# Side-chain preferences at a minibinder interface with an adhesin GIN domain

## The starting design and its footprint

The starting design was a 90-residue, three-helix minibinder set against the strands and loops of an auto-transporter adhesin head GIN domain-containing protein from Flavobacteriales.

Target sequence: MRIWFVSLFLLVATFCYSQKSIKKKFRGTYEGEIPSYQVFNGSLPLEIAKTSISVELSKSKISMKIGMLSYEGNLSLSSTETEIIILATIEGLSIPEKITLNKKNKAMIRFGRSPQPNARLTKVKRSKK

Starting binder sequence: SEFEEKVEEFKKEVSKLRKKVNKLRKMVEEKKGSKKKLKKMAKKLFEQLNQLQAELFELDADDEKVKKLIKKVDTLQGVVEHLLNQIAEQ

Modelled complex:
Amino acid sequence: MRIWFVSLFLLVATFCYSQKSIKKKFRGTYEGEIPSYQVFNGSLPLEIAKTSISVELSKSKISMKIGMLSYEGNLSLSSTETEIIILATIEGLSIPEKITLNKKNKAMIRFGRSPQPNARLTKVKRSKK
Amino acid sequence: SEFEEKVEEFKKEVSKLRKKVNKLRKMVEEKKGSKKKLKKMAKKLFEQLNQLQAELFELDADDEKVKKLIKKVDTLQGVVEHLLNQIAEQ
Repeated sequence: MRIWFVSLFLLVATFCYSQKSIKKKFRGTYEGEIPSYQVFNGSLPLEIAKTSISVELSKSKISMKIGMLSYEGNLSLSSTETEIIILATIEGLSIPEKITLNKKNKAMIRFGRSPQPNARLTKVKRSKK
Repeated sequence: SEFEEKVEEFKKEVSKLRKKVNKLRKMVEEKKGSKKKLKKMAKKLFEQLNQLQAELFELDADDEKVKKLIKKVDTLQGVVEHLLNQIAEQ
């Protein structure tokens, strides 16, 4: 009995880690802003201005732009009933980016690392002629 | 202990990198140096902070002293990211 449970848990864990494709309806470009915040460096506060952010999701890849800086990476996916959880392994960064995507309204949250705040992004609609 | 010695070594490295970031910030604000030189300095600092972040996570991300150092490194990475954007806009 215990061996069966251990085998089942290992199988489930392996299955979760193997999910790497984003469904087509969630692919595309998301845009938003990282809010401004302050950093104290001893003498004067440094204000880091509000910065544009865009995230492009393809089948298994992510492209992220923060201001004029571009980042490229690969996706690791899991999901709950209501959200897609994306851990993005970005080239040149040691810590994955965490992004959540609401399945219902496609609202995206990119989690900042304190003191950088979270950003809310919305999917860009395709333009019509 | 060996752990506490490593924490103190990382604490010194964080302090060293913070001073370098503050120097770079002043250079960018005062427009001292070519765009290419400032970009190279900022990229080097970004790589060093990224490596230090990885080492802190490997040491013990749940230790309270290590968490404080990780927060300081995260802050410095955000500042350097901001500086890279400022340099790109020059």

All structures were computed, and each outcome reflects how a predictive model judged the interface rather than any measurement.

Helix 3 made the longest contact, running from the target's R113 and P115, across its V39, L46 and I48, to its I66, M68, L69 and Y71. Helix 1 met the target's N41 and L46, while helix 2 lay along the target loop from G92 to I95. Each mutant was built on, and compared with, the best design so far, called the working design.

## Helix 3 and the flanking contacts

The first mutant combined N22Q with L84F. The binder's N22 had hydrogen-bonded to the target's N41, and its L84 had rested on the target's L69. The pair ranked worse. F84 still met L69, but Q22 only grazed N41, and the binder's Q53 lost its hydrogen bond to the target's S94. Glutamine may have been too long for the N41 bond, although the phenylalanine could also have contributed.

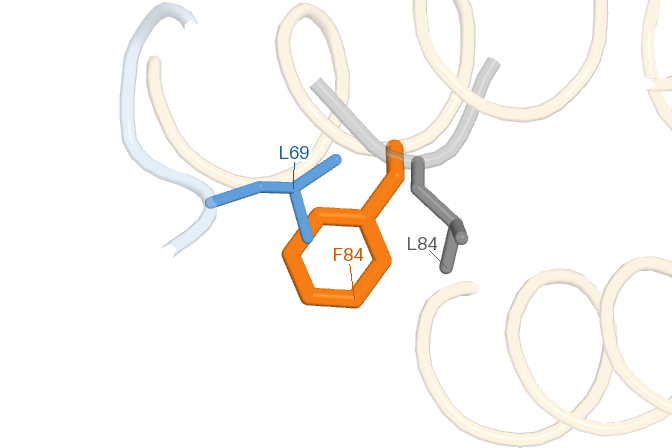
L84F beside the target's L69, with the old side chain in gray, the new one in orange and target residues in blue. Each close-up shows one of several predicted models, with close polar atoms joined by dashes; only those that persist from model to model count as bonds in the text.

T75Y and A88Y placed tyrosines where small side chains had touched the target, T75 at its V39 and P115 and A88 at its M68. This was predicted to destabilize the complex severely. No reliable pose emerged, so crowding by one or both rings was only a plausible explanation.

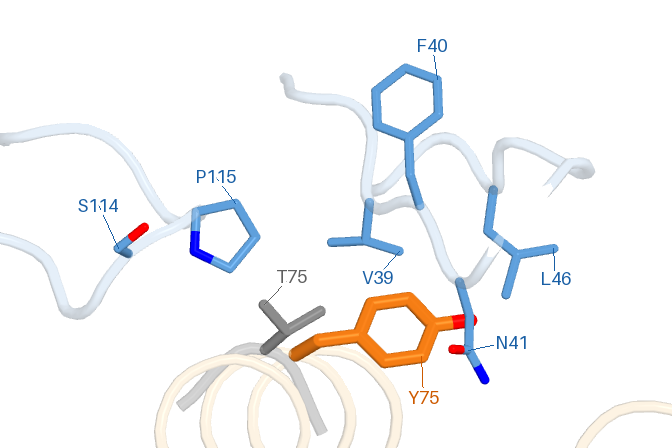
T75Y among target residues including V39, N41 and P115.

Next, D60G changed a loop residue with no lasting target contact, and H82S shortened a side chain lying against the target's I48. The mutant came out far behind in the prediction. S82 still reached I48, but the binder's Q53 and E81 lost hydrogen bonds to the target's S94 and Q116, and its N50 left the target's L93. Thinner cover over I48 or a more flexible loop may have let the helices shift.

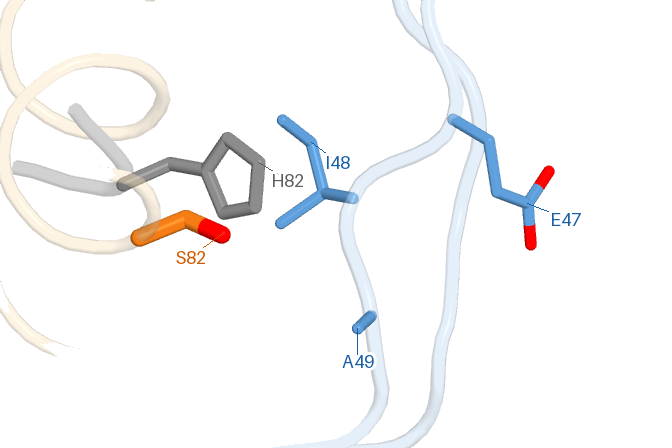
H82S beside the target's E47, I48 and A49.

A54L, N85F and A88V were introduced together. A54 had skimmed the target's S94, N85 had hydrogen-bonded to the backbone of its I66 and M68 while touching L69, and A88 had sat on M68. The combination ranked far worse, and the model could not place it with confidence. Phenylalanine cannot replace an amide's hydrogen bonds, and all three mutations added bulk that may not have fitted.

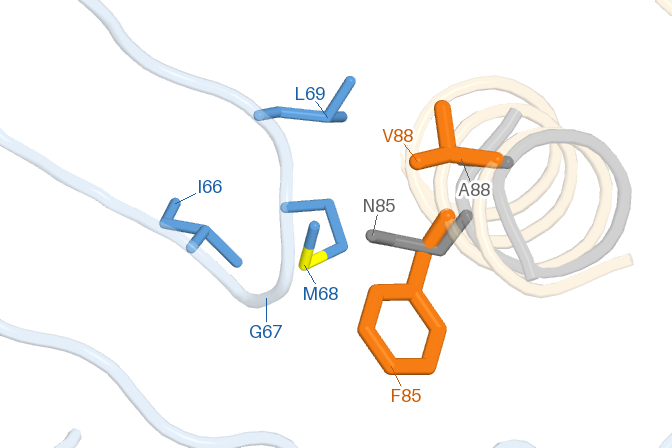
N85F and A88V along the target's I66, G67, M68 and L69.

F46L trimmed a ring resting on the target's L93, while E81M replaced a glutamate that lay on its I66 and hydrogen-bonded to its Y71 and Q116. Together they were predicted to destabilize the complex greatly. With no dependable pose, the cause remained uncertain, but methionine offered similar length without the carboxylate that had accepted those bonds.

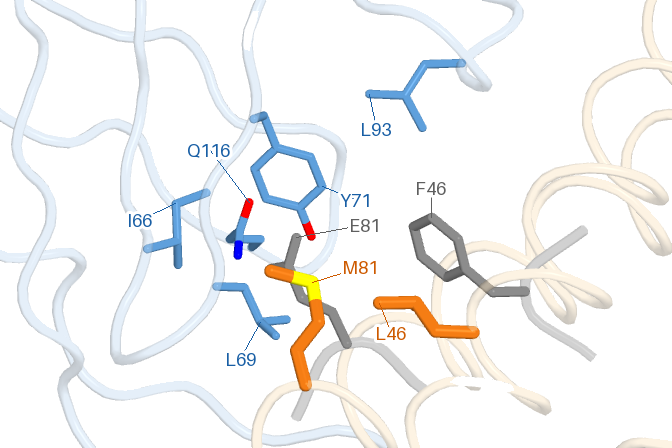
E81M and F46L with the target's I66, L69, Y71, L93 and Q116.

Another mutant carried N50A, N85D and A88L. N50 had hydrogen-bonded to the backbone of the target's G92 and touched its L93, while N85 and A88 had held the stretch from I66 to L69. It fell far behind in the prediction. The binder took up a different pose, with A50 brushing the target's A49 and neither D85 nor L88 in steady contact. Aspartate resembles asparagine in shape but cannot donate hydrogen bonds to backbone carbonyls, which may have helped to dislodge the helix.

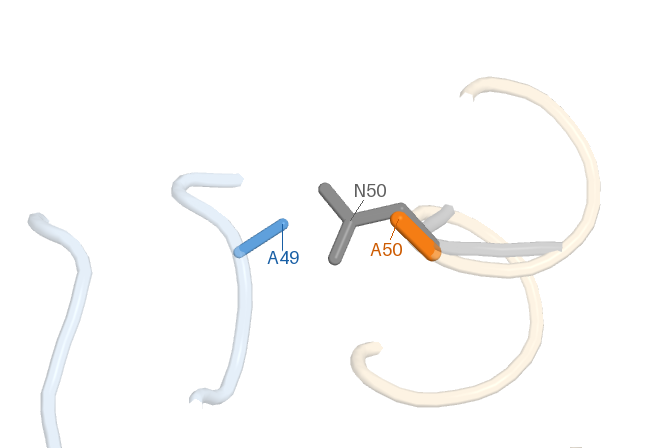
N50A near the target's A49, with the old binder laid onto the new pose.

## The target's L46, I95 and R113

R25Y and V79I both faced the target's L46, which R25 had touched from helix 1 and V79, also in contact with the target's V39, from helix 3. This mutant ranked better and became the working design. Y25 lay on L46, and I79 kept both valine contacts while extending to the target's N41, although the binder's Q53 lost its bond to S94. An aromatic ring and a slightly larger branched side chain probably covered this nonpolar patch more fully, but their contributions could not be separated.

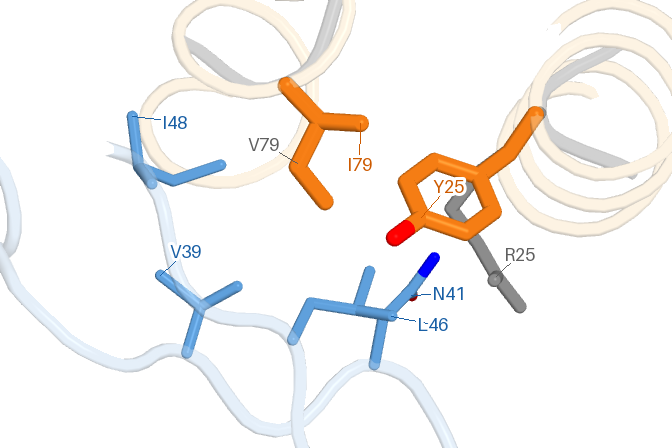
V79I and R25Y with the target's V39, N41, L46 and I48.

R18L, Q53Y and L76F followed. R18 had leaned on the target's N41, L76 had only just reached it, and Q53 had lain against the target's I95. The trio was predicted to destabilize the complex. Y53 met the target's S94 and I95, and F76 met N41, but L18 lost contact. The binder's F57, I79 and E81 also parted from the target's I95, N41 and Q116, respectively, suggesting that the new rings gained contacts at their neighbours' expense.

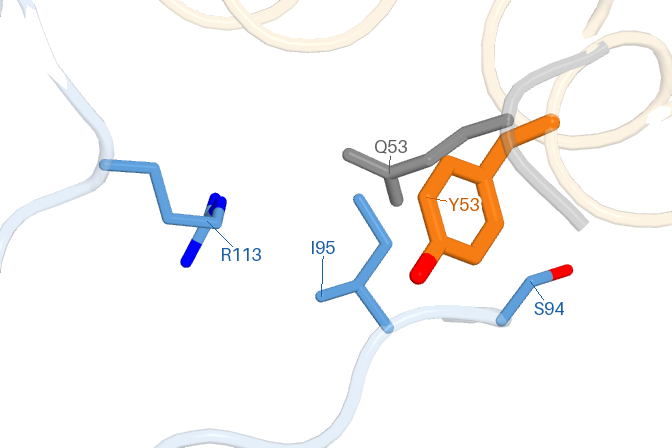
Q53Y beside the target's S94, I95 and R113.

In the mutant with V21T, K43R and D74T, the main contact at stake was the salt bridge from D74 to the target's R113. V21 had merely grazed the target's N41, and K43 had no regular partner. The prediction put this mutant ahead, and all three mutations were carried forward. T21 and R43 stayed peripheral, while T74 nestled against the target's I95 and R113. The binder's N22 and Y25 gained hydrogen bonds to the target backbone at N41 and E47, as its F46 and N50 drew away from the target's G92 and L93. The salt bridge was thus dispensable here, perhaps because a compact neutral residue let the binder settle toward helix 1.

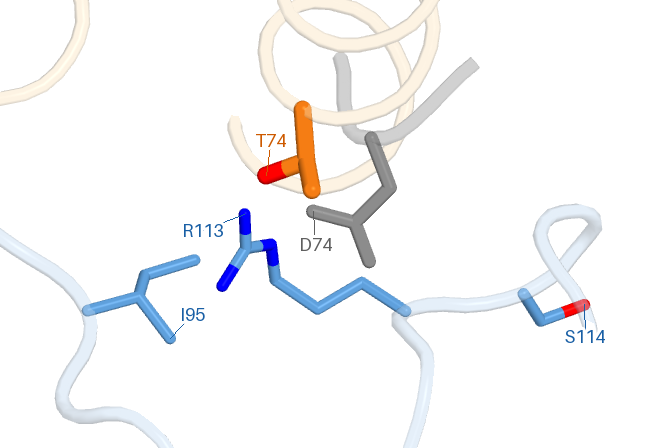
D74T beside the target's I95, R113 and S114.

Y25K and T74L revisited two of these sites, replacing the tyrosine on the target's L46 and E47 and the threonine on its I95 and R113. The result ranked far worse. K25 still touched L46 but lacked the bond to E47, L74 hardly reached the target's I95 and S114, and the binder's N22 lost part of its hold on N41. A new salt bridge from the binder's E81 to R113 did not compensate. Leucine may have fitted less well than the shorter threonine, and lysine probably covered less of L46 than the ring had.

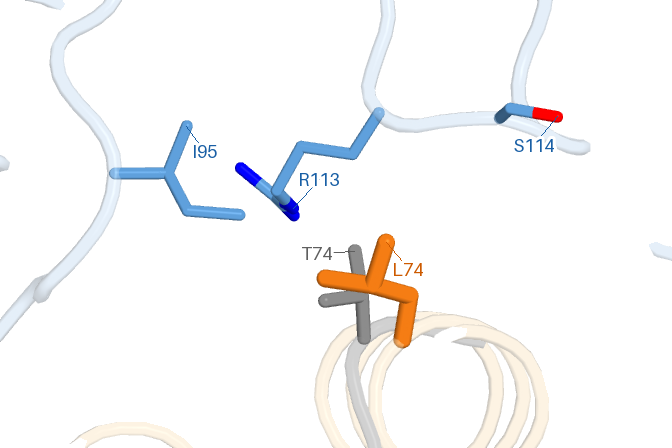
T74L with the target's I95, R113 and S114.

## The target surface from I66 to Y71

A54V was paired with E81R. In the working design, A54 sat at the edge of the target's S94, and E81 lay on its I66 and L69 while hydrogen-bonding to Y71. The predicted effect was a large destabilization. V54 pressed on S94, and R81 kept both I66 and the Y71 bond but brought a positive charge close to the target's R110. Helix 1 also lost its bonds to the target backbone. Charge repulsion was a likely contributor, since keeping the Y71 bond did not suffice.

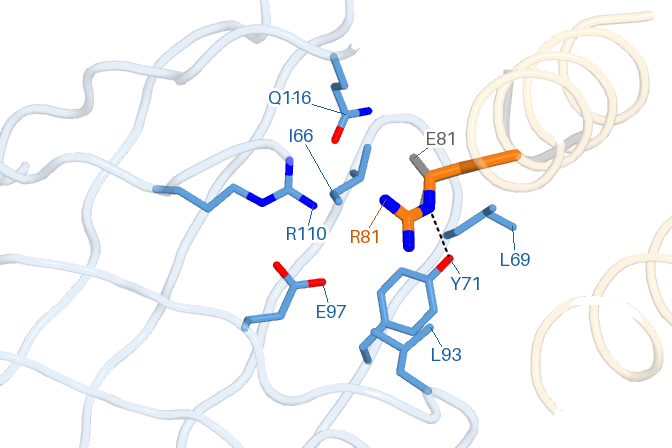
E81R among target residues including I66, Y71 and R110.

R18E reversed a charge beside the target's N41, and E81A removed most of the side chain that had spanned its I66, L69 and Y71. This pair came out far behind in the prediction and had no trustworthy pose. Alanine would have supplied neither the reach nor the charge of glutamate, though R18E may have added to the loss.

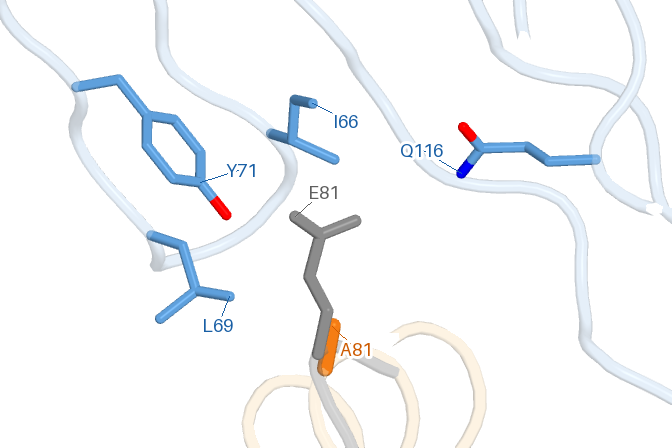
E81A with the target's I66, L69, Y71 and Q116.

T21L and E81L put leucines at the fringe of the target's N41 and at the same site by its I66, L69 and Y71. The mutant ranked far worse, again without a settled pose. Leucine might have been expected to suit the target's I66 and L69, so the result hinted that nonpolar bulk could not stand in for the carboxylate, unless L21 was responsible.

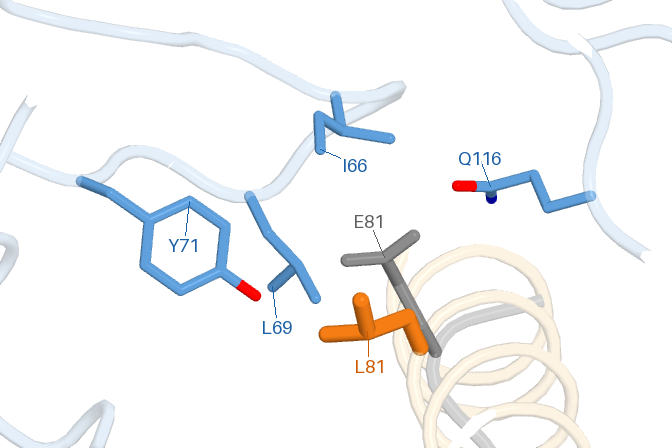
E81L with the target's I66, L69, Y71 and Q116.

The next mutant contained N22L, L84Y and N85I. N22 had bonded to the side chain and backbone of the target's N41, L84 had covered its L69, and N85 had bonded to its backbone at I66 and M68. A much less stable complex was predicted, and its arrangement could not be resolved. Replacing both amides with hydrocarbon probably left polar target groups without partners in separate parts of the interface.

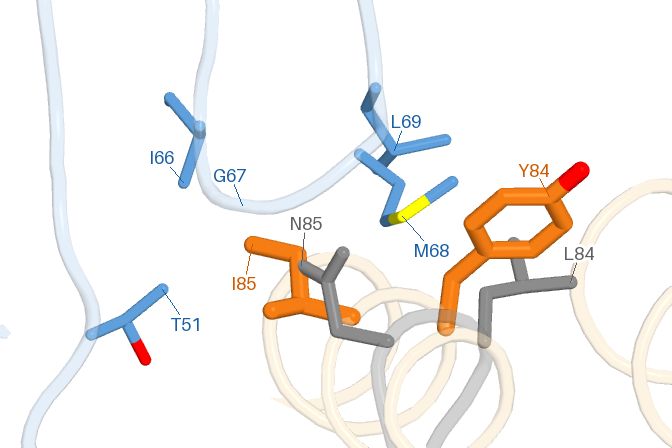
N85I and L84Y near the target's T51 and its I66 to L69 stretch.

R18A, E81K and N85Q altered the arginine on the target's N41, the glutamate on its Y71 and the asparagine on its backbone. This set also ranked far worse. The binder moved to another pose in which none of the new residues made a persistent contact. Lysine could have been repelled much as arginine appeared to be, and the longer glutamine may have misplaced its amide.

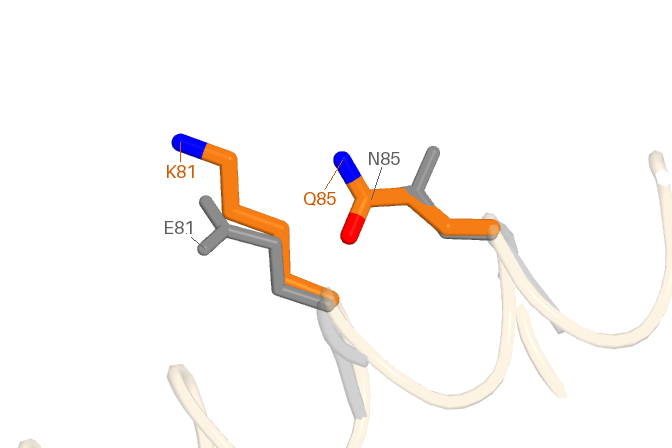
N85Q and E81K, with the old binder laid onto the new pose and no target residue close enough to be drawn.

## The target loops around N41, Q116 and G92

L76N and G78L changed helix 3 residues that had made only glancing contact, with the target's N41 and Y37 respectively. They were predicted to stabilize the complex and entered the working design. N76 hydrogen-bonded to N41 and L78 rested on the target's Q116, although the binder's Y25 lost its bond to the target's E47 and its Q53 left S94. An amide seemed a better partner for N41 than leucine or phenylalanine had been. Leucine at 78 probably filled empty space and also favors a helix more than glycine does, but neither mutation was tested alone.

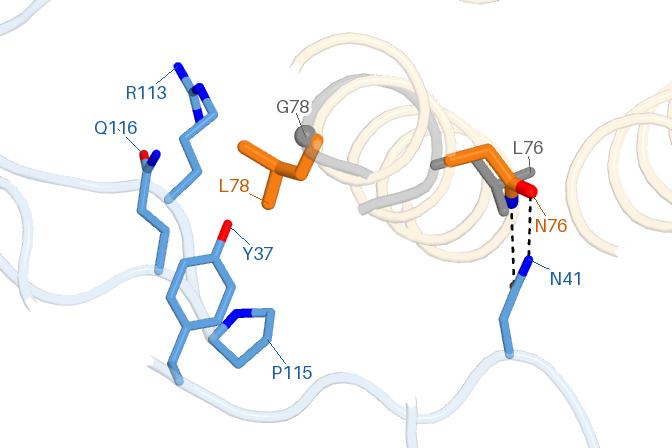
G78L and L76N with target residues including Y37, N41 and Q116.

K67Q affected a residue with no steady target partner, and T75I one that sat on the target's V39. The ranking was essentially unchanged, and the working design was retained. Q67 stayed clear of the target, while I75 turned to its N41. Helix 1 gained contacts with the target's S43 and L44, but helix 2 loosened at S94, so gains and losses may have cancelled.

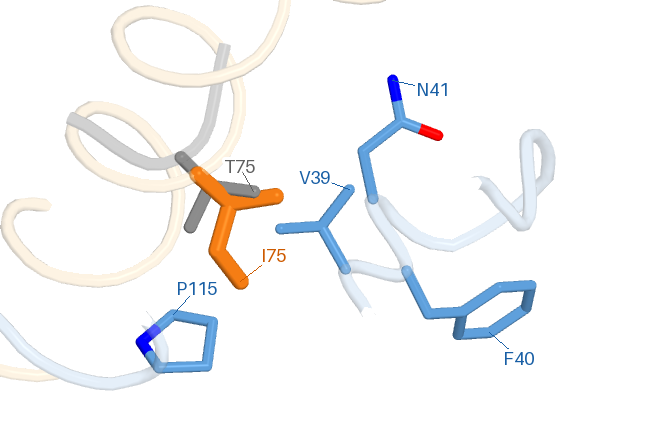
T75I beside the target's V39, F40, N41 and P115.

N50Q, L56A and E64P came together. By then N50 only skirted the target's G92, L93 and S94, and neither L56 nor E64 had a lasting target contact. This mutant came out behind in the prediction. Q50 restored a hydrogen bond to the G92 backbone and the binder's Y25 regained its bond to the target's E47, while its A54 lost one to S94. These contacts did not readily explain the decline. A56 and P64 remained off the interface, where they may have disturbed the binder's own fold.

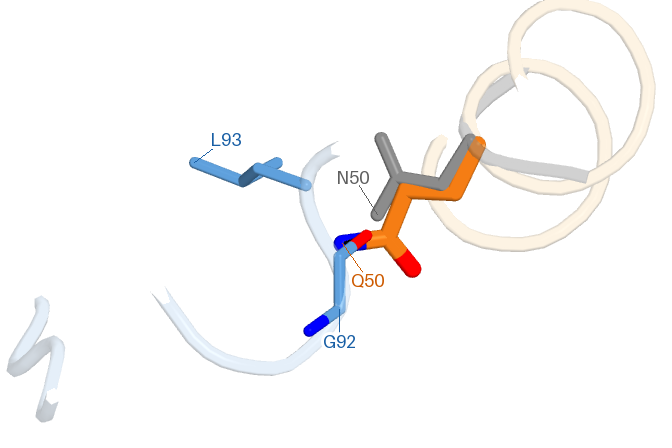
N50Q beside the target's G92 and L93.

## What the target wants from a binder

The best design carried V21T, R25Y, K43R, D74T, L76N, G78L and V79I. It ranked far better than the starting design, with a confidently predicted interface.

Final binder sequence: SEFEEKVEEFKKEVSKLRKKTNKLYKMVEEKKGSKKKLKKMARKLFEQLNQLQAELFELDADDEKVKKLIKKVTTNQLIVEHLLNQIAEQ

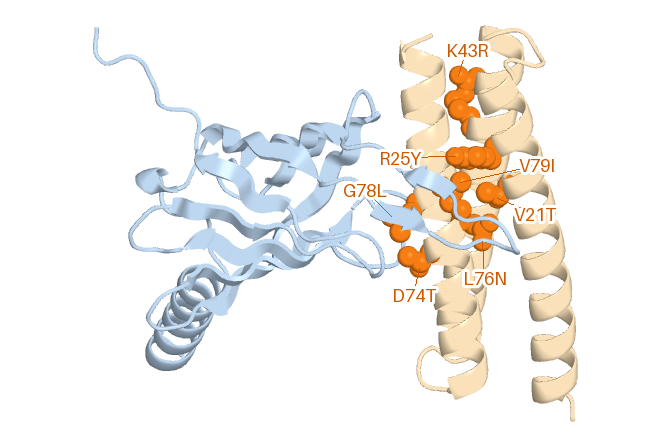
The final complex, with the target in pale blue, the binder in pale orange and side chains that differ from the start as orange spheres.

Because mutations always came in groups, preferences at single positions remained inferences. The predictions most consistently favored glutamate at binder position 81, facing the target's Y71 near R110, and asparagine at 85, bonding to the target backbone at I66 and M68. Every mutant that replaced either ranked far worse. Around them, the favored designs kept H82 on the target's I48, L84 on its L69 and a small A88 on its M68.

At the target's N41, the predictions favored short amides at binder positions 22 and 76, supported by R18. The neighbouring nonpolar patch at the target's V39 and L46 suited I79 and Y25, with threonine or isoleucine tolerated at 75. A compact T74 suited the target's R113, and L78 its Q116, while the binder's Q53, A54 and F57 lined the target's S94 and I95.

The predictions disfavored a positive or nonpolar residue at binder position 81, any tested replacement for the asparagines at 22 and 85, and added bulk at 54 and 88. Overall, they favored filling the interface modestly while preserving the polar side chains that appeared to hold it in register.